Substitutions in a minibinder against a Microbacterium DUF4279 protein

The target was a DUF4279 domain-containing protein from an unclassified Microbacterium.

Target sequence: MTVREISALLGLEPTRSGDKGDLTPAGRAGRNLAPEYLRYPRAFWSLGAIDREPSAEDRTGFSALRELVEILAPVADALAVLREGGETIIWWSGDSDSTQGGFVLEADLITRLAALGCHVYGTAFLSEDADDADG

Starting binder sequence: MRDFVDNIEELRRLLAPTPGEIPPELQELIDEAPEGSSVQEELVAPPPEDGDPAVYFVTVQRDADGRVRVTARRIR

In silico complex, binder last:
Amino acid sequence: MTVREISALLGLEPTRSGDKGDLTPAGRAGRNLAPEYLRYPRAFWSLGAIDREPSAEDRTGFSALRELVEILAPVADALAVLREGGETIIWWSGDSDSTQGGFVLEADLITRLAALGCHVYGTAFLSEDADDADG
Amino acid sequence: MRDFVDNIEELRRLLAPTPGEIPPELQELIDEAPEGSSVQEELVAPPPEDGDPAVYFVTVQRDADGRVRVTARRIR
């Protein structure tokens, strides 16, 4: 399935994409690597979460994740079609309010994520309270 | 090779074509990431002297303050 076909199926435009055979970043950089690292072996399609009014108030990234879930909820069946020939992954990241990377997934968010059927990969970055407090 | 990297300096070293070189592929992603959003890409860590390259799925996030965060997971 091509990037254009994925976009049409989802009704969404990607932030970054590449069709099978297109140069990867390593290929565009002219790296001396085997050809399998220089060109996409299958279509790559990604959509960055969009926060239309960015705010420092929610550094955890969960508001951006909730917006992405809202965008994807109407197309959950399309995501299932895509999984027949590929993988669908949701990536979340944001600041933890703790020095050890703590985070809270609220139950309603868990339920909505599960309905999409995607793997969720996530990173809670260590708190910068010490730097902010010192600064 | 690490399966998971979430430190920008460590990721720069991992992806550097030669020691001390800035990986232009990662810098391109960093420059591309808009505030309040993220960009993702598959990037290649060059082989060590006697090993194979590794492929990482890299996410670059820029928060509302313009701060850059990176996360990479090895996928091959």
């Amino acid at each position: 399935m091509t990037v254009r076909e994925i976009s049409a199926l989802l009704g969404l435009e990607p932030t970054r994409s590449g069709d099978k055979g297109d140069l990867t970043p390593a290929g565009r950089a002219g790296r001396n690597l085997a050809p399998e690292y220089l060109r996409y072996p299958r279509a790559f399609w990604s959509l960055g979460a969009i926060d239309r009014e960015p705010s420092a108030e929610d550094r955890t990234g969960f508001s951006a994740l909730r917006e992405l879930v809202e965008i994807l909820a109407p197309v959950a069946d399309a995501l299932a079609v895509l999984r027949e020939g590929g993988e669908t992954i949701i990536w979340w990241s944001g600041d933890s309010d703790s020095t050890q990377g703590g985070f809270v997934l609220e139950a309603d968010l868990i339920t909505r994520l599960a309905a999409l059927g995607c793997h969720v990969y996530g990173t809670a970055f260590l708190s910068e309270d010490a730097d902010d407090a010192d600064g | 090779m690490r399966d998971f990297v979430d430190n920008i300096e460590e990721l720069r070293r991992l992806l550097a074509p030669t020691p001390g070189e800035i990986p232009p592929e990662l810098q391109e992603l960093i420059d591309e990431a808009p505030e309040g959003s993220s960009v993702q890409e598959e990037l290649v860590a060059p082989p060590p002297e006697d090993g194979d390259p590794a492929v990482y799925f890299v996410t670059v996030q820029r928060d509302a303050d313009g701060r850059v965060r990176v996360t990479a997971r090895r996928i091959r």

Every structure and binding outcome here was predicted by computation, and none was measured.

Candidate 1. Under Gln40 to Val and Asp65 to Glu, the predicted interface became neither stronger nor weaker. Binder position 40, in the first strand, only grazed the target around Ser46 with either side chain, and loop position 65 went from a marginal contact to no steady one. Neither seemed to contribute much.

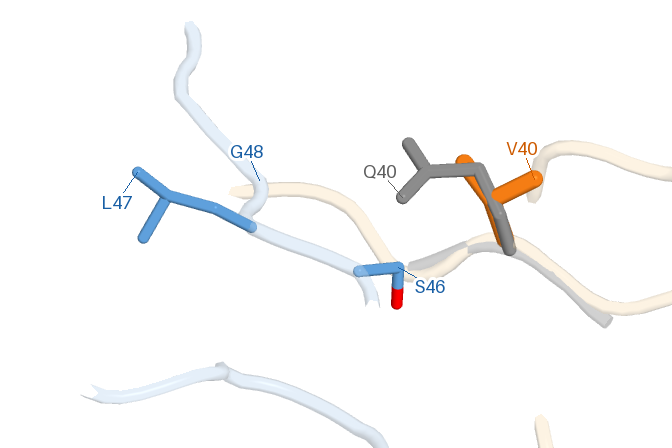
Gln40 to Val near target Ser46, Leu47 and Gly48, with the old side chain gray, the new one orange and target residues blue. The close-ups each come from a single predicted structure, whose polar contacts are dashed; only those that persist from model to model count as bonds in the text.

Candidate 2. In a word, the prediction for Glu35 to Tyr with Val55 to Leu was neutral. Loop position 35 had no lasting partner before or after. In the second strand, leucine gave up valine's packing against target Tyr37, a contact that appeared dispensable.

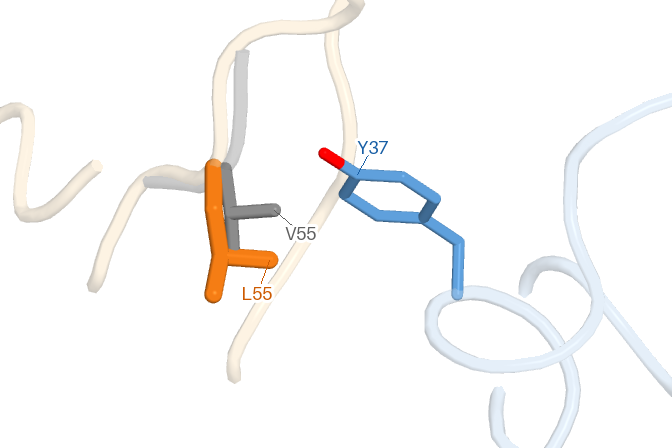
Val55 to Leu beside target Tyr37.

Candidate 3. Predicted binding by the variant with Glu28 to Gln and Arg69 to Tyr trailed that of the parent sequence. Glutamine dropped the second helix's salt bridge to target Arg28. Tyrosine, in the third strand, still lay against target Phe125 but could not replace arginine's salt bridge to Asp95. Either lost charge pair could have been responsible.

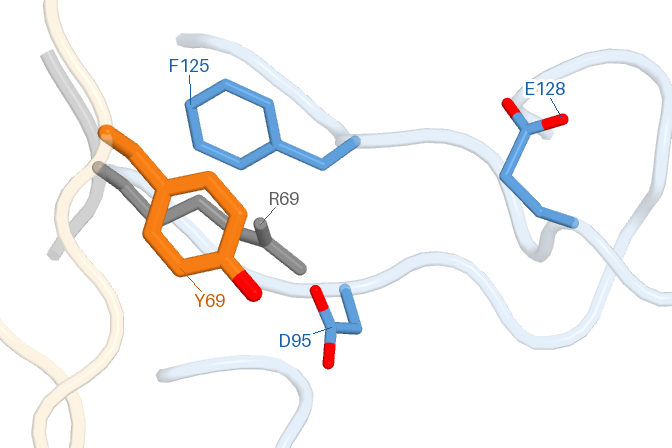
Arg69 to Tyr with target Asp95, Phe125 and Glu128.

Candidate 4. With Glu41 to Asp and Phe57 to Leu, predicted recognition of the target improved. The shorter acid, in the first strand, kept the salt bridge to target Arg16, the hydrogen bond to Tyr40 and the packing on Pro25. Leu57, in the second strand, retained target Phe44 but left Trp91. Nearby, binder Gln40 gained a hydrogen bond to target Ser46, and binder Glu42 settled against target Tyr40, suggesting a closer fit of the first strand. Both substitutions entered the parent sequence.

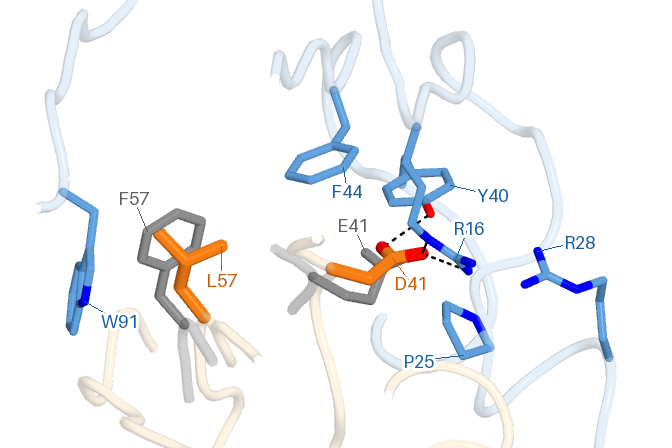
Glu41 to Asp and Phe57 to Leu among target Arg16, Pro25, Tyr40, Phe44 and Trp91.

Candidate 5. With Asp41 to Val and Asp65 to His, the target was predicted to be held far more weakly. No reliable bound arrangement emerged, so the new contacts could not be read. The aspartates had paired with target Arg16 and Arg59, respectively, and removing both negative charges plausibly undermined docking.

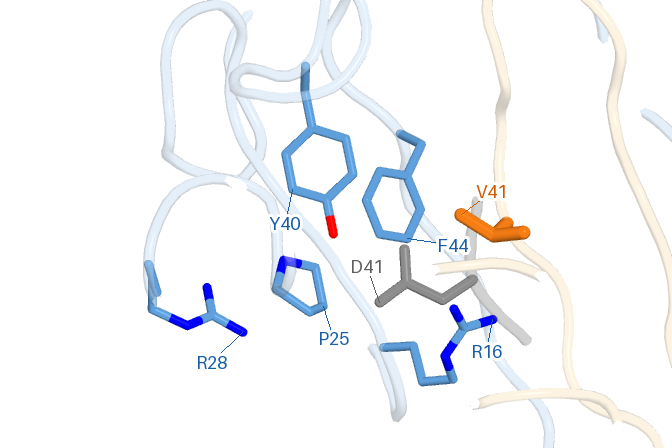
Asp41 to Val with target Arg16, Pro25 and Tyr40.

Candidate 6. When Arg69 to His and Ala72 to Ser were introduced, predicted binding weakened. Position 72 only brushed target Trp91 in either form. Histidine, like tyrosine earlier, kept the contact with target Phe125 but lost the salt bridge to Asp95, suggesting that position 69 needed a long, positive side chain.

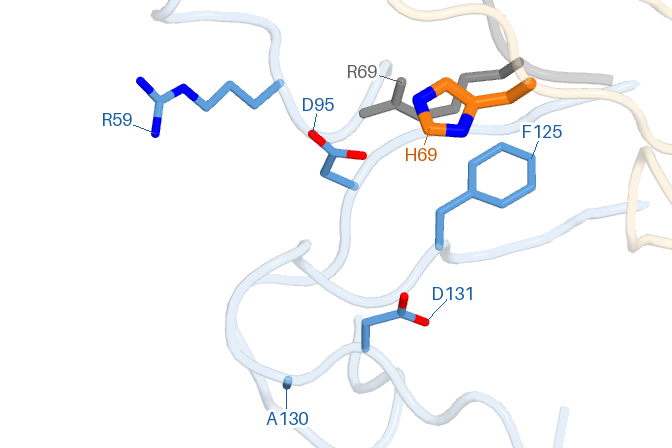
Arg69 to His near target Asp95, Phe125 and Ala130.

Candidate 7. Under Asp41 to Glu and Arg73 to Ile, the modelled interface became weaker. Glutamate preserved aspartate's contacts, although binder Glu42 came away from target Tyr40. Isoleucine, in the third strand, still packed against target Trp91 and Tyr121 but lacked arginine's hydrogen bond to that tyrosine. Either the longer acid or the missing bond might have mattered.

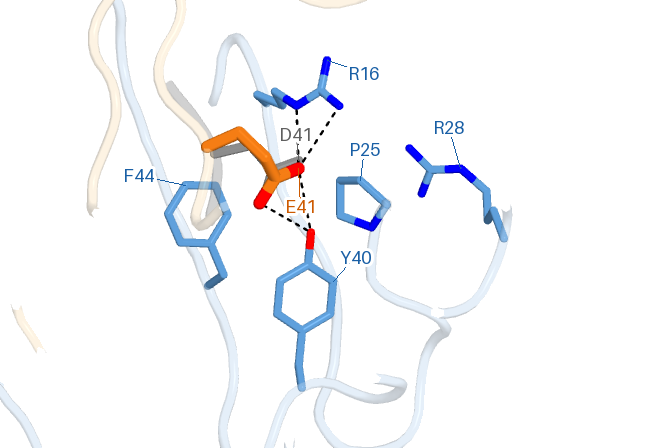
Asp41 to Glu with target Arg16, Pro25 and Tyr40.

Candidate 8. The forecast for Glu32 to Pro with Asp41 to Asn was much worse. The binder could not be placed with confidence. Both acids had formed salt bridges to target Arg16, and neither replacement was charged. Proline might also have distorted the second helix, so the effect could not be assigned to asparagine alone.

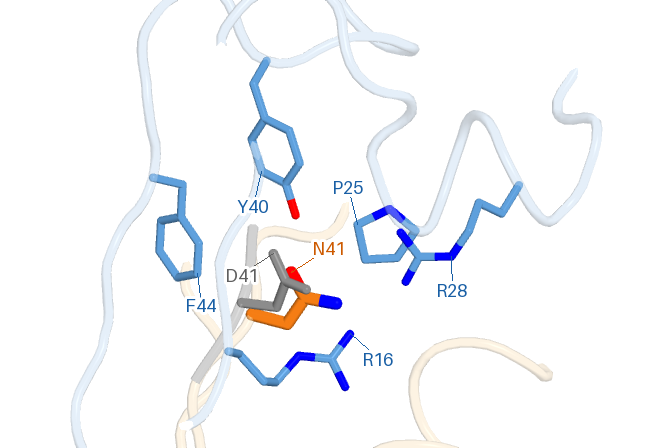
Asp41 to Asn, laid onto the earlier design's pose, near target Arg16, Pro25 and Tyr40.

Candidate 9. Computed binding by the variant with Thr59 to Ile and Arg76 to Phe fell short of that of the parent sequence. Isoleucine, in the second strand, packed against target Trp91 as threonine had. At the binder's C-terminus, phenylalanine lost arginine's contact with target Pro41. Binder Gln40 also lost its hydrogen bond to target Ser46, leaving the cause uncertain.

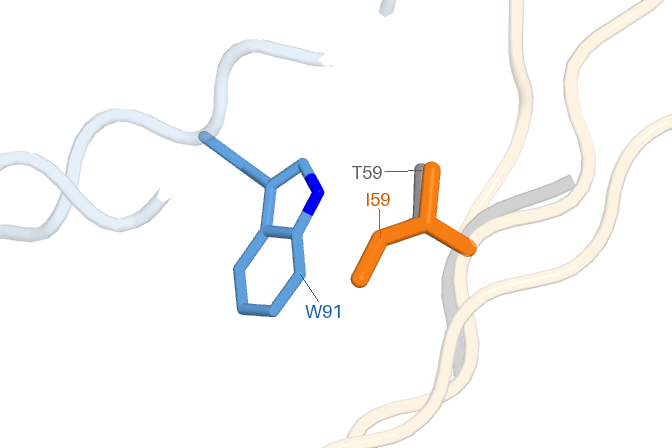
Thr59 to Ile against target Trp91.

Candidate 10. With Ile8 to Tyr and Thr59 to Trp, predicted recognition continued essentially unaltered. Tyrosine gave up the first helix's contact with target Asp131. Tryptophan kept target Trp91 and reached Ser93, while binder Gln61 lost its hydrogen bond to that serine. Position 59 apparently had room for bulk, though gains and losses may have cancelled.

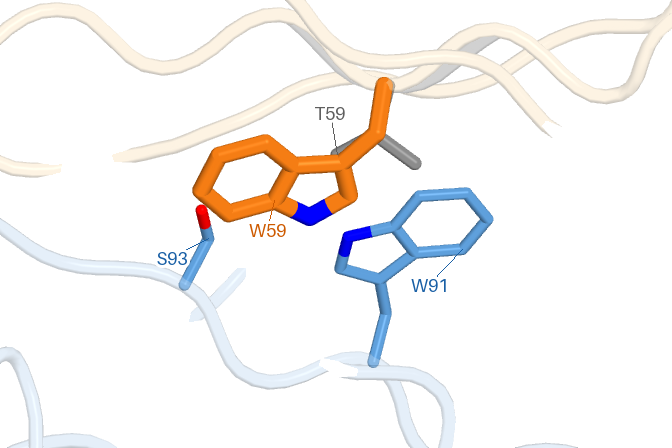
Thr59 to Trp beside target Trp91 and Ser93.

Candidate 11. With Asp63 to Glu and Arg76 to Gln, the target was expected to be held more weakly. Glutamate, despite its charge, did not maintain the second strand's salt bridge to target Arg59, perhaps because of its extra length. Glutamine, like phenylalanine before it, lost the terminal contact with target Pro41.

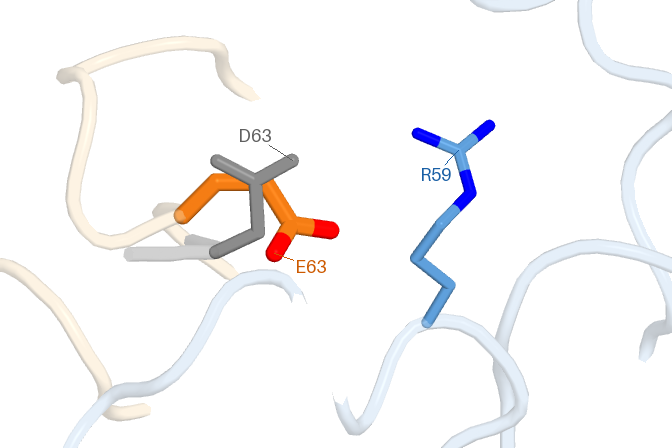
Asp63 to Glu near target Arg59.

Candidate 12. When Asp41 to Ser and Arg62 to Lys were introduced, modelled binding weakened. Position 62 had no stable partner either way. Serine hydrogen-bonded to target Arg16 but gave up the salt bridge and the contacts with Pro25 and Tyr40. This was further evidence that position 41 needed an acid.

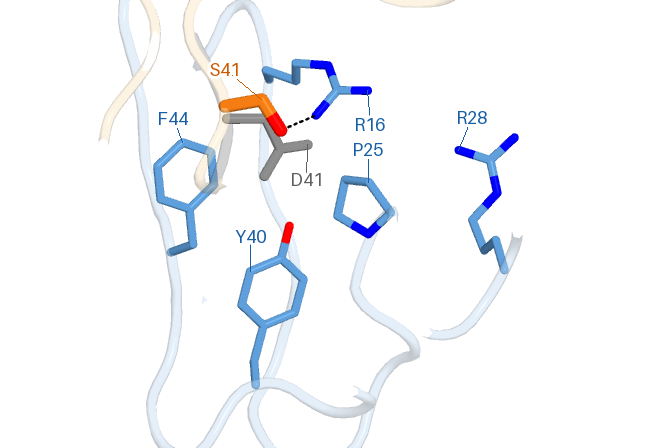
Asp41 to Ser with target Arg16, Pro25 and Tyr40.

Candidate 13. Under Ser37 to Tyr and Val44 to Trp, the predicted interface became far weaker. Both lay in the first strand. The new tyrosine touched target Ile50 and Arg52 but lost serine's hydrogen bond to the Ala49 backbone. Valine had nestled among target Ala26, Leu33 and Tyr37, whereas tryptophan kept only the last. One or both rings were probably too large for their sites.

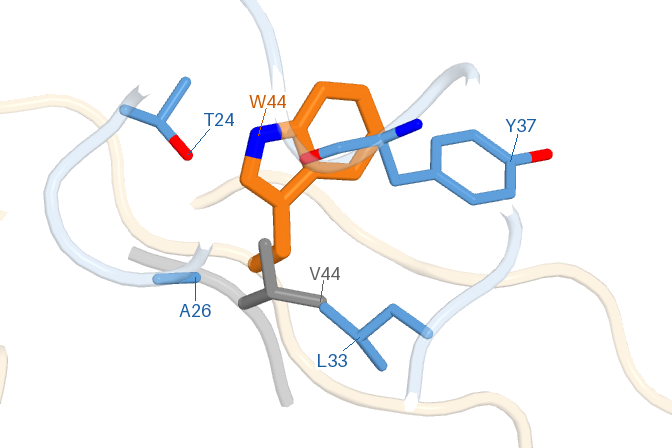
Val44 to Trp among target Ala26, Leu33 and Tyr37.

Candidate 14. In a word, the prediction for Gln40 to Asn with Pro47 to Glu was worse. Asparagine preserved the hydrogen bond to target Ser46, and loop position 47 remained marginal near target Leu33. These contacts did not explain the decline, although elsewhere binder Leu57 shifted from target Phe44 to Trp91.

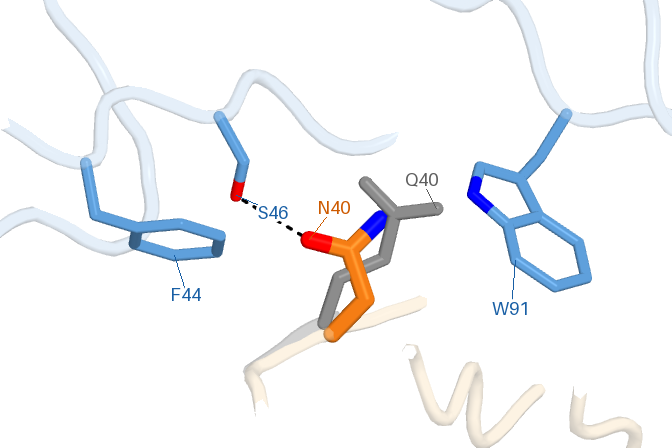
Gln40 to Asn near target Phe44, Ser46 and Trp91.

Candidate 15. Predicted binding by the variant with Glu32 to Tyr and Thr71 to Phe resembled that of the parent sequence. Tyrosine exchanged the salt bridge to target Arg16 for packing against it and a hydrogen bond to the Thr15 backbone. Phenylalanine, in the third strand, lost threonine's hydrogen bond to target Trp91 but still packed there, and traded Phe125 for Tyr121. The acid at position 32 thus seemed replaceable.

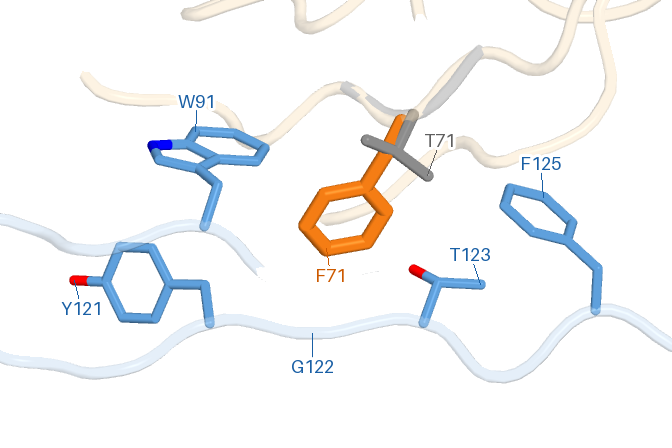
Thr71 to Phe among target Trp91, Tyr121, Thr123 and Phe125.

Candidate 16. With Thr59 to Leu and Gln61 to Arg, computed recognition of the target improved. Leucine stayed against target Trp91, which binder Leu57 now also reached. Arginine, further along the second strand, retained glutamine's hydrogen bond to target Ser93, added a bond to its backbone and formed a salt bridge with Asp95. That charge pairing offered a plausible explanation, though it was not tested alone. Both substitutions were carried forward.

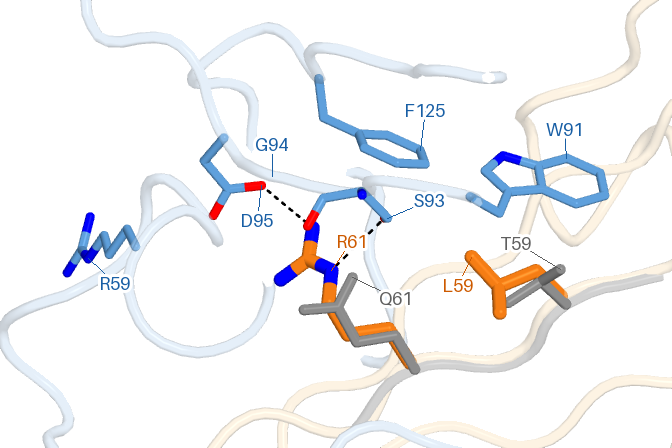
Gln61 to Arg and Thr59 to Leu with target Trp91, Ser93, Gly94 and Asp95.

Candidate 17. With Pro53 to Phe and Val68 to Ala, the target was predicted to be held less tightly. Phenylalanine kept proline's contact with target Tyr37 and added Leu33, while position 68 lost only a glancing contact. However, binder Asp6 left target Thr123 and Phe125, and binder Pro17 left target Arg31. Replacing the rigid loop proline may have shifted the binder.

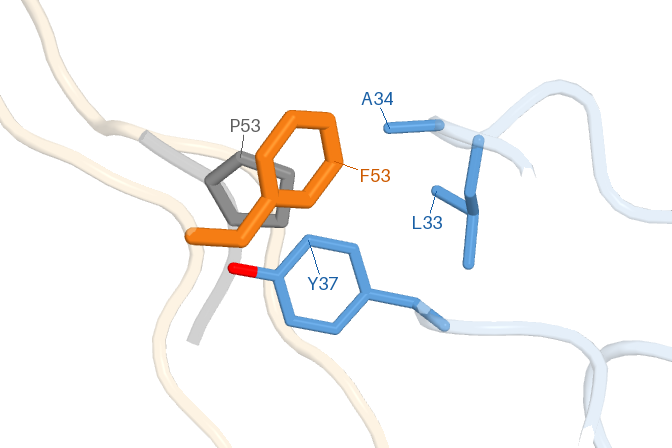
Pro53 to Phe near target Leu33, Ala34 and Tyr37.

Candidate 18. When Pro24 to Glu and Thr71 to Ser were introduced, predicted binding improved. In the second helix, proline had barely reached target Arg31; glutamate rested against Ala29, and nearby binder Glu21 gained a salt bridge to target Arg31. Serine kept the packing on target Trp91 and the hydrogen bond to Thr123, though it no longer packed against the latter. The helix may have seated better, but neither substitution was isolated. Both were kept.

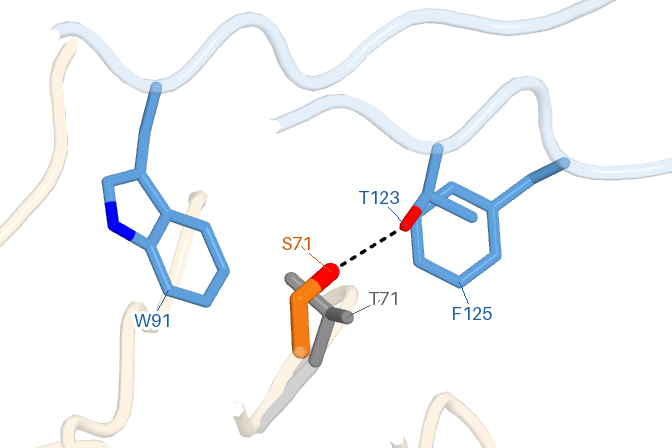
Thr71 to Ser with target Trp91, Thr123 and Phe125.

Candidate 18 was the best design overall, with a confidently modelled interface and predicted binding far better than at the start. It carried Pro24 to Glu, Glu41 to Asp, Phe57 to Leu, Thr59 to Leu, Gln61 to Arg and Thr71 to Ser.

Final binder sequence: MRDFVDNIEELRRLLAPTPGEIPEELQELIDEAPEGSSVQDELVAPPPEDGDPAVYLVLVRRDADGRVRVSARRIR

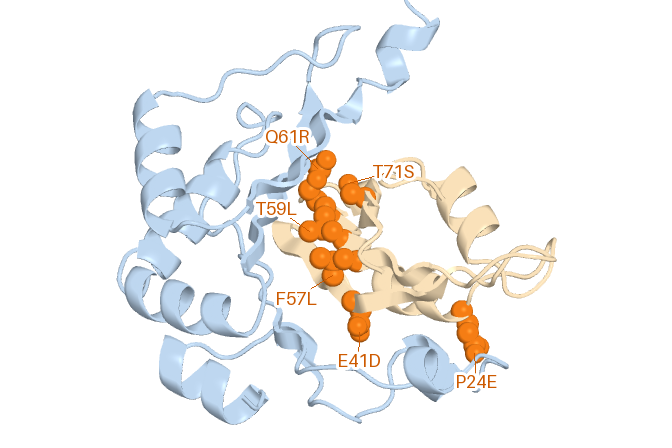
The final complex, with the target pale blue, the binder pale orange and side chains that differ from the start as orange spheres.

The predictions favored a binder that matched the target's charged patches. An acid at binder position 41, aspartate in the best design, engaged target Arg16 and Tyr40, while binder Glu21 and Glu25 paired with target Arg31. Arginines at binder positions 61 and 69 met target Asp95. Between these patches, leucines at binder positions 57 and 59 covered target Trp91, with Leu57 also reaching Phe44. Binder Ser71 hydrogen-bonded to target Thr123, although that position seemed tolerant, and binder Arg73 lay across target Trp91 and Tyr121. Compact side chains appeared to suit binder Ser37, against the target backbone, and binder Val44, in the patch around target Leu33.

Because substitutions came in pairs, the warnings remained inferences. The predictions disfavored uncharged residues at binder position 41, replacing Arg69 or Arg76, large rings at positions 37 and 44 together, and proline within the second helix at position 32. Added aromatic bulk never featured in a candidate with improved predicted binding.